The target is an ABM domain-containing protein from Actinomycetota, and the sequence used here may be a single domain of it. The binding site runs from a helical surface, across a loop of glycine and proline, to the edge of a strand.

Target sequence: MAKFVQIIEYTTTKEKRAEMDKLTDEWLAATEGKRTAGRAVSTSDRDKPNTYVDIIEFPSYDDAMKNNDMPETSEFAKKAGELSDGPPIFRNLDVMRTDED

The starting design is a helical minibinder of 87 residues: MTLLEQLVALFNSTKDEEKKNHIVQYLIFLLYYKTDDLSPEDKAKVDKAYKDTSLSNDEKFEILEEVLDDMGDGANEFIKKVLKYFQ

Predicted structure:
Amino acid sequence: MAKFVQIIEYTTTKEKRAEMDKLTDEWLAATEGKRTAGRAVSTSDRDKPNTYVDIIEFPSYDDAMKNNDMPETSEFAKKAGELSDGPPIFRNLDVMRTDED
Amino acid sequence: MTLLEQLVALFNSTKDEEKKNHIVQYLIFLLYYKTDDLSPEDKAKVDKAYKDTSLSNDEKFEILEEVLDDMGDGANEFIKKVLKYFQ
Repeated sequence: MAKFVQIIEYTTTKEKRAEMDKLTDEWLAATEGKRTAGRAVSTSDRDKPNTYVDIIEFPSYDDAMKNNDMPETSEFAKKAGELSDGPPIFRNLDVMRTDED
Repeated sequence: MTLLEQLVALFNSTKDEEKKNHIVQYLIFLLYYKTDDLSPEDKAKVDKAYKDTSLSNDEKFEILEEVLDDMGDGANEFIKKVLKYFQ
């Protein structure tokens, strides 16, 4: 059950965003069975052009930090940084309540 | 003014806590992921600024300033990136 959510907002071009999917596929393959990230949703902001928001669930803040320390995540972050138009914005969010249907 | 002095001036003149946080996050991103050339001591400082949730943005920036200063001219490419986006 996720107790922590990380939000990552970044801007980029449509073409570079498509390249992000390729990097994500590589990261998922490289980290299968060892990553701490759970459910992840990649979104495009309807109201802000060229703005994307990734929503990633983790069991805890400590698990998110373990995920971020993985060499595969470092490689992903290096390549993803080349595809972003400036600094991403991170929000580190403790889950207060979850309602499921 | 050196580039580091310009960065310190930018951060100290910033009143918006969200903007301070954004500057700190970008510095951490650059130092944590975009360079392999940090000493073990400097790497530990970046790791602390990244992971220690008890630190304010001012305290994190102070730690990161020490790392940038220790890097000498090697910090300039990172400082320029921060100045480009936040000035």

All structures and binding effects here are model predictions, so experiments might show something different. Each design mutates the parent sequence, meaning the best binder up to that point.

Problem: What happens when F29Y adds a hydroxyl to a ring in the binder's second helix?

Solution: Predicted binding is essentially unchanged, and F29 stays. The phenylalanine rests on target G81, whereas the tyrosine hydrogen bonds to the backbone of target A77. Polar contacts disappear elsewhere, including the salt bridge from binder D36 to target K78, which may offset the new bond.

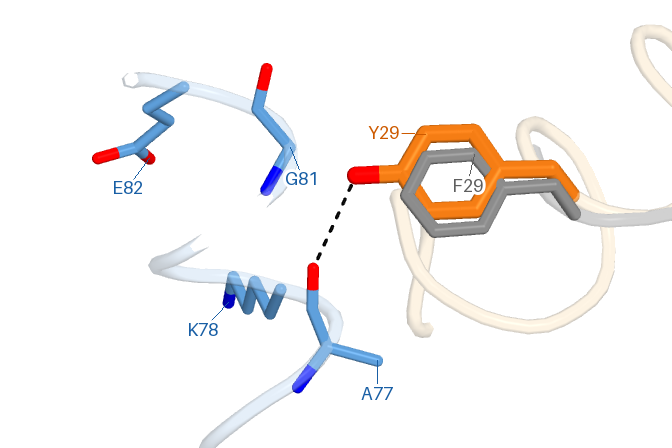
F29Y is shown beside target A77, K78, G81 and E82, with the old side chain gray, the new one orange and target residues blue. These views use one predicted model apiece and draw its polar contacts as dashes; the description keeps to bonds found in a majority of the models.

Problem: How does the binder fare with Y26R in helix 2 and T53V in a loop?

Solution: The modelled interaction gets weaker. In the parent sequence, Y26 lies against target P87 and T53 against target Y61. The variant cannot be placed reliably, so its contacts are unknown. Losing a ring that suits proline is a plausible cost, but either mutation could be responsible.

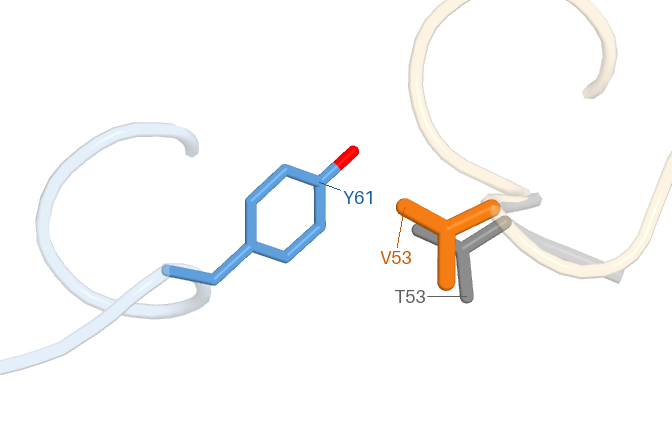
T53V is shown near target Y61, with the variant overlaid on the parent's pose.

Problem: What follows from the loop mutation D36Y together with Y85F in helix 5?

Solution: Modelled binding holds steady, and neither mutation is kept. Binder D36 gives up its salt bridge to target K78, and Y36 finds no lasting partner. Binder F85 still covers target G86 and P87 and also reaches target D85. Some hydrogen bonds vanish elsewhere, so neither they nor that salt bridge appear essential.

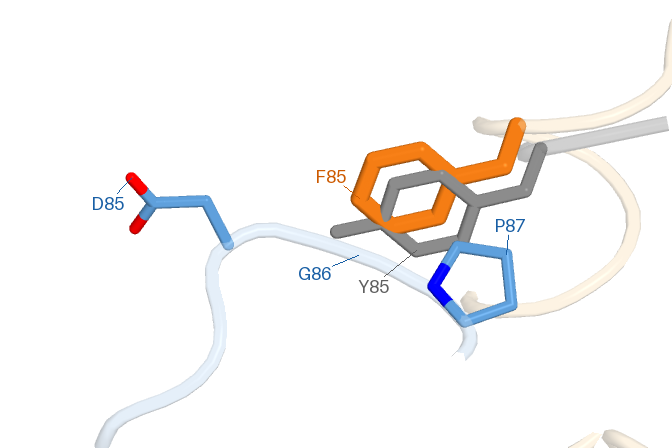
Y85F is shown with target D85, G86 and P87.

Problem: What is the effect of moving a positive charge from helix 3 to the following loop, with K51T and T53R?

Solution: This pair is predicted to diminish binding. Binder K51 normally lies along target M65, forms a salt bridge with target D69 and makes a backbone hydrogen bond to target Y61, which binder T53 also touches. The variant has no dependable pose. Threonine is short and uncharged, and arginine at the neighbouring site may be unable to take over the lysine's work.

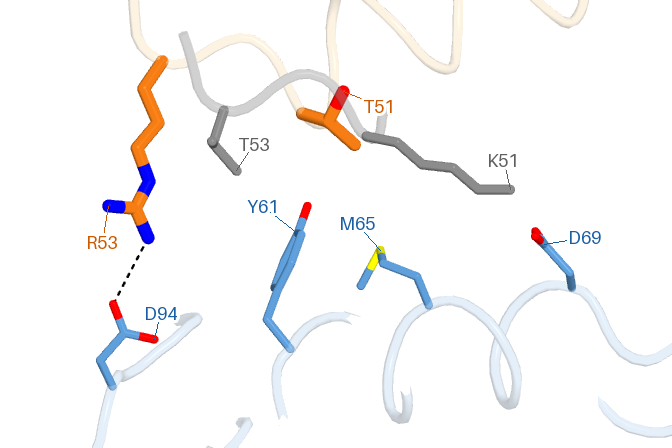
K51T and T53R are shown with target Y61, M65, D69 and D94.

Problem: How does binding respond to Y32K in helix 2 and K34N in the loop just after it?

Solution: The modelled interaction gets much stronger, and this design becomes the parent sequence. Binder Y32 offers target D69 a hydrogen bond, while K32 forms a salt bridge with it. Binder N34 only grazes target K78, whose backbone K34 had bonded, and binder D36 loses its salt bridge there too. Pairing a positive charge with the acidic D69 is the likeliest explanation, although the mutations are not tested separately.

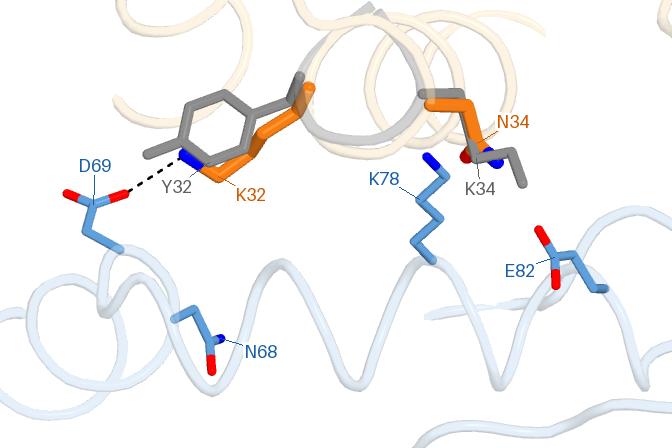
Y32K and K34N are shown with target N68, D69, K78 and E82.

Problem: What does a larger ring in helix 2, H22Y, do?

Solution: It is predicted to diminish binding, so H22 remains. The histidine hydrogen bonds to the backbone of target P87 and P88 and sits against target P87 and I89. Tyrosine keeps only the I89 contact, and the salt bridge from binder E18 to target R91 is lost. The longer side chain probably cannot present its polar group at the same spot.

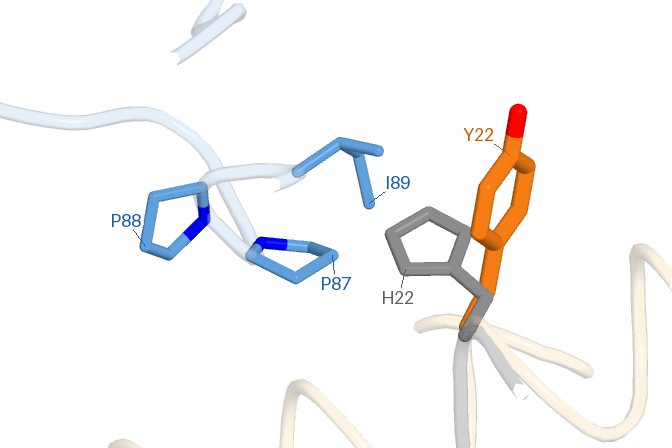
H22Y is shown next to target P87, P88 and I89.

Problem: What does Y85F do on its own?

Solution: Predicted binding stays level, and the parent sequence keeps Y85. Either ring lies against target D85, G86 and P87, which suggests that the hydroxyl adds little.

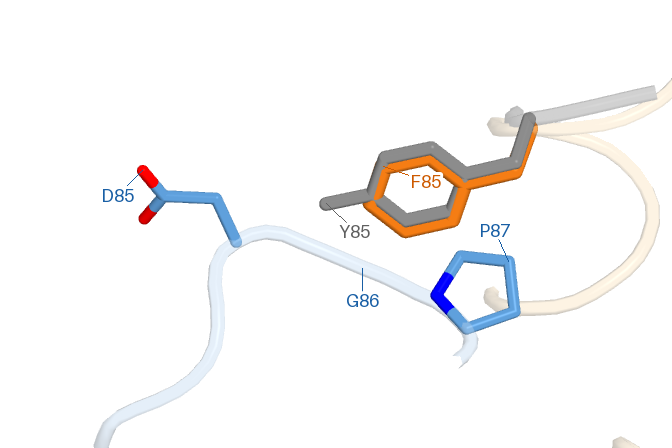
Y85F is shown at the target loop of D85, G86 and P87.

Problem: How do E18Q and K32V, which each neutralize a charge in helix 2, affect the design?

Solution: The modelled interaction gets far weaker. In the parent sequence, E18 pairs with target R91 and K32 with target D69, on opposite sides of the site. Neither glutamine nor valine can form a salt bridge, and no reliable pose emerges. These charge pairs may hold the ends of the helix in place, though their separate shares are unknown.

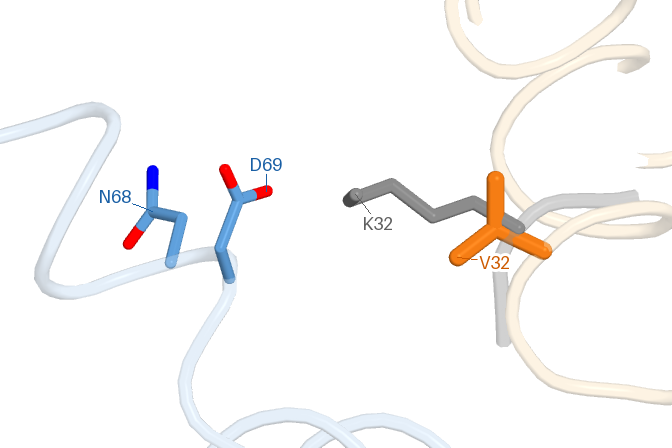
K32V is shown with target N68 and D69.

Problem: What comes of the neighbouring helix 3 mutations Y50N and K51F?

Solution: They are predicted to diminish binding sharply. Binder Y50 leans on target M65 and hydrogen bonds to target N68, whereas the smaller N50 merely brushes target N92. Binder F51 keeps the backbone bond to target Y61 and touches both Y61 and M65, but cannot pair with target D69. Farther away, binder E18 and H22 also lose contacts. Added hydrophobic packing apparently fails to cover these losses.

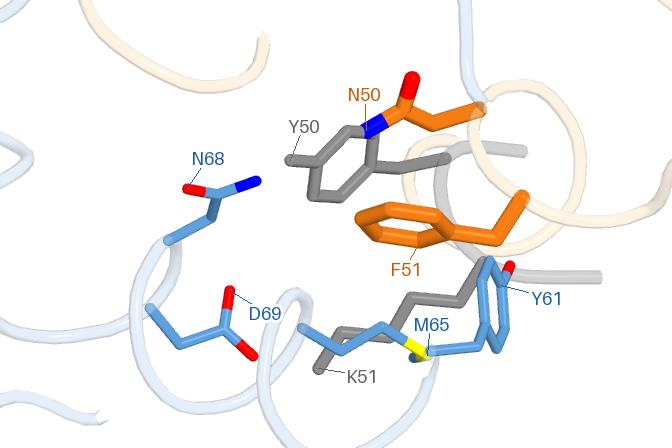
Y50N and K51F are shown among target Y61, M65, N68 and D69.

Problem: What if K32Y restores the earlier tyrosine while K51I places isoleucine in helix 3?

Solution: Modelled binding becomes much weaker. The two binder lysines each form a salt bridge with target D69, and this design removes both, leaving its placement uncertain. The starting design holds a pose with Y32 and K51, so the trouble may be that D69 now has neither lysine as a partner.

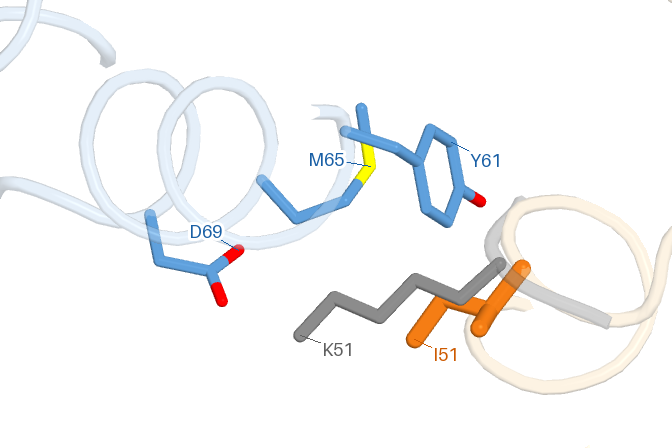
K51I is shown with target Y61, M65 and D69.

Problem: How does helix 2 perform with aspartates in place of rings, Y26D and F29D?

Solution: The pair is predicted to diminish binding greatly, and the model settles on no trustworthy arrangement. In the parent sequence, Y26 covers target G86, P87 and P88, while F29 covers target A77, G81 and F90. These largely nonpolar surfaces suit broad rings. Aspartate is short and costly to remove from water, so it probably fits them poorly.

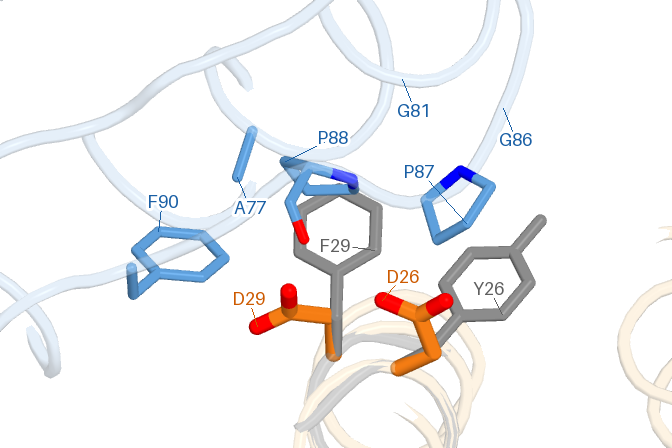
Y26D and F29D are overlaid on the parent's pose, beside target A77, G81, G86, P87, P88 and F90.

Problem: What does N21R, a longer and charged side chain in helix 2, bring about?

Solution: It is predicted to boost binding, and R21 joins the parent sequence. Binder N21 has no lasting contact with the target, but arginine reaches the backbone of target F90 and hydrogen bonds to it. Binder F29 also gains contact with target P88, while binder H22 lets go of target P87 and P88. The new bond seems to outweigh any repulsion from the nearby target R91.

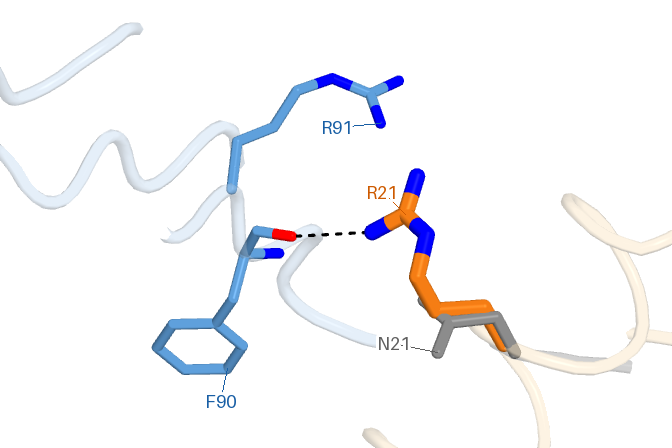
N21R is shown with target F90 and R91.

Problem: What is the result of changing adjacent helix 2 positions with R21I and H22E?

Solution: The modelled interaction gets weaker. The isoleucine side chain cannot replace the hydrogen bond from binder R21 to target F90, and it makes no stable contact. Binder E22 scarcely meets target I89, where the histidine had rested. Both changes plausibly loosen the hold on the target strand.

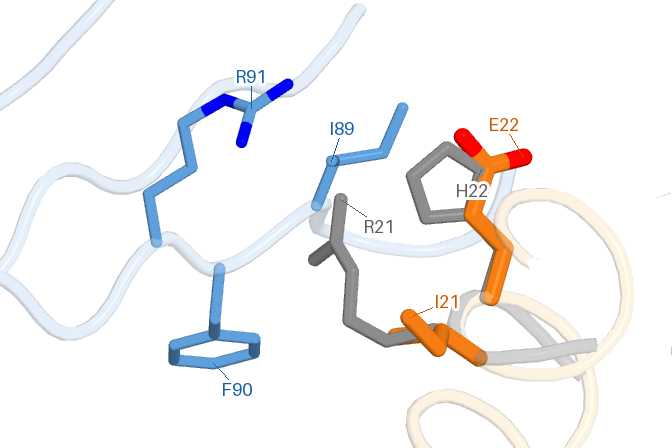
R21I and H22E are shown along target I89, F90 and R91.

Problem: How do Q25R and Y26Q, in the middle of helix 2, turn out?

Solution: Predicted binding is far weaker, with no pose firm enough to interpret. In the parent sequence, Q25 both touches target F90 and hydrogen bonds to its backbone, and Y26 spreads over the target's proline loop. Arginine may be too long for the first role, and glutamine lacks the flat ring that suits the second.

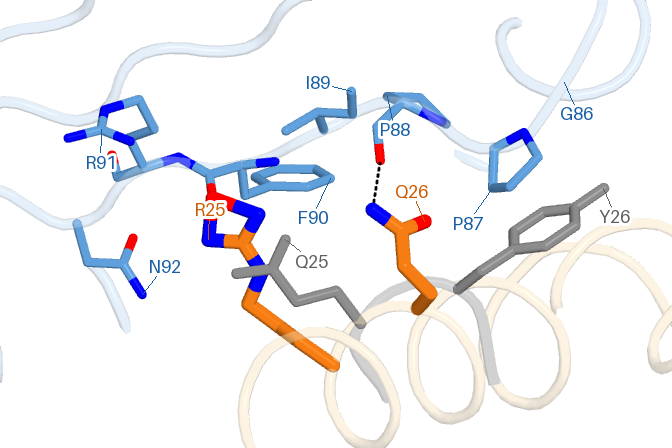
Q25R and Y26Q are shown with the target stretch from G86 to N92.

Problem: What happens with E18D and F29I, which preserve charge and hydrophobic character in helix 2?

Solution: Together they are predicted to diminish binding. The shorter binder D18 loses the salt bridge to target R91. Binder I29 still meets target P88 and F90 but no longer covers A77 and G81. Binder R21 and Y26 lose contacts too, although H22 regains some. Reach and shape seem to matter as well as chemical class.

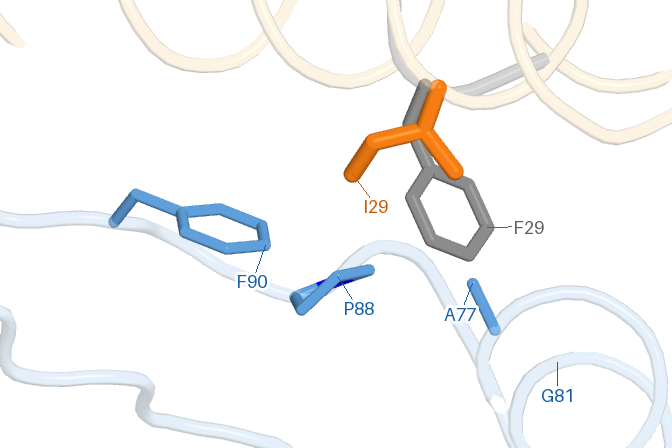
F29I is shown with target A77, G81, P88 and F90.

Problem: What does Y85S, a small polar residue in helix 5, do to the design?

Solution: The modelled interaction is about as strong as before, and Y85 is retained. Serine still touches target P87 but loses the tyrosine's packing and backbone hydrogen bond at target G86. Meanwhile binder H22 recovers contact with target P87 and P88. That may compensate, or the ring may simply contribute little.

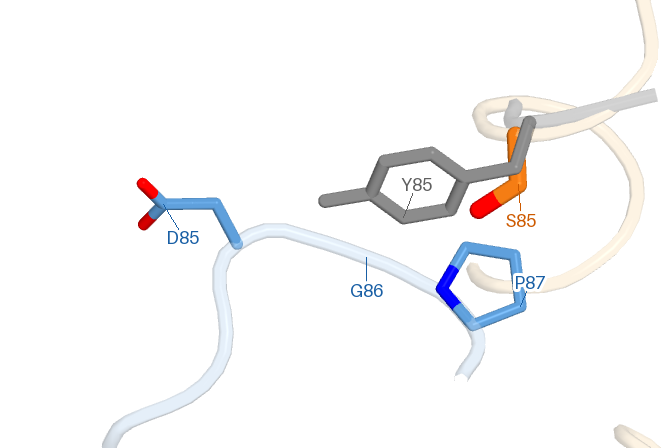
Y85S is shown near target D85, G86 and P87.

Problem: How does the design respond to Q25I and F29E, a turn apart on helix 2?

Solution: The modelled interaction gets much weaker, and the binder's position becomes uncertain. Isoleucine has no side-chain amide to bond the backbone of target F90 as binder Q25 does. Glutamate brings a charge to the nonpolar patch that binder F29 covers. Either mismatch could explain the result.

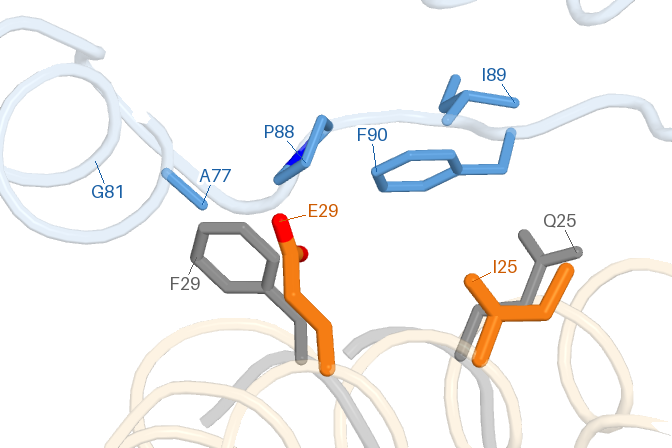
Q25I and F29E are shown with target A77, G81, P88, I89 and F90.

Problem: What follows from R21K in helix 2 combined with Y50R in helix 3?

Solution: This combination is predicted to diminish binding. Binder K21 keeps the positive charge but loses the hydrogen bond to target F90, suggesting that arginine's reach and shape are what count. Binder R50 gains a salt bridge to target D69 while giving up the tyrosine's contacts with target M65 and N68. Another positive partner for D69 is therefore no guarantee of a gain.

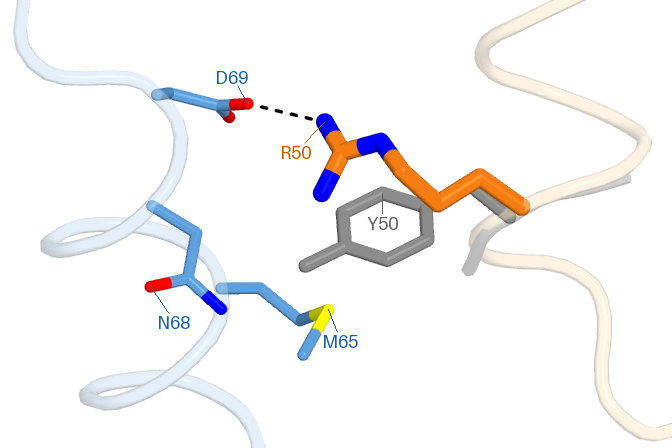
Y50R is shown with target M65, N68 and D69.

Problem: What is the effect of F78M and F86Y, both in the binder's helix 5?

Solution: They are predicted to boost binding, and both are kept. Binder position 78 makes no lasting target contact with either side chain, and binder Y86 rests on target P87 just as F86 does. Binder Y85 even loses its hydrogen bond to target G86. The contacts do not explain the gain, and neither mutation can be credited alone.

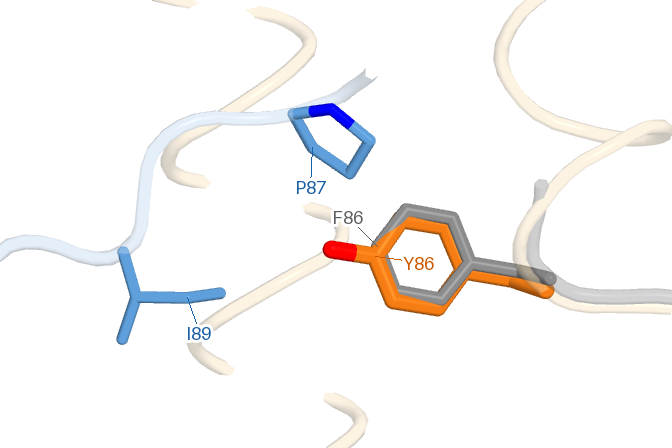
F86Y is shown with target P87 and I89.

The best design overall carries N21R, Y32K, K34N, F78M and F86Y. It is predicted to bind far more strongly than the starting design, and its interface is modelled with confidence.

Final sequence: MTLLEQLVALFNSTKDEEKKRHIVQYLIFLLKYNTDDLSPEDKAKVDKAYKDTSLSNDEKFEILEEVLDDMGDGANEMIKKVLKYYQ

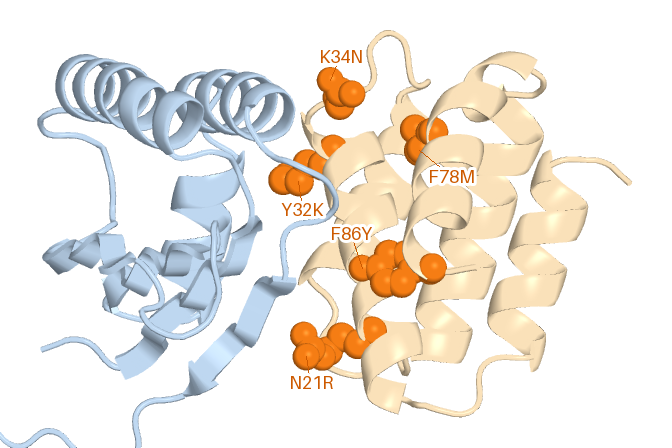
The whole final complex is shown with the target pale blue, the binder pale orange and the side chains that differ from the start as orange spheres.

The predictions favor a binder whose second helix carries most of the interface. Aromatic rings at binder positions 26 and 29 cover the target's proline loop and the nonpolar patch around A77, G81 and F90. Binder R21 and Q25 hydrogen bond to the backbone of target F90, binder H22 sits against target I89, and binder E18 has the length to pair with target R91.

On the target's helical side, the predictions favor lysines at binder positions 32 and 51 for target D69, and tyrosine at binder position 50 for target M65 and N68. In binder helix 5, M78 and Y86 are favored as a pair, while position 85 tolerates phenylalanine or serine. Contacts with target K78 appear dispensable. Much of the evidence comes from paired mutations, but it argues against putting charges in place of the central rings, shortening the side chains that reach the target strand, or taking the lysines away from target D69.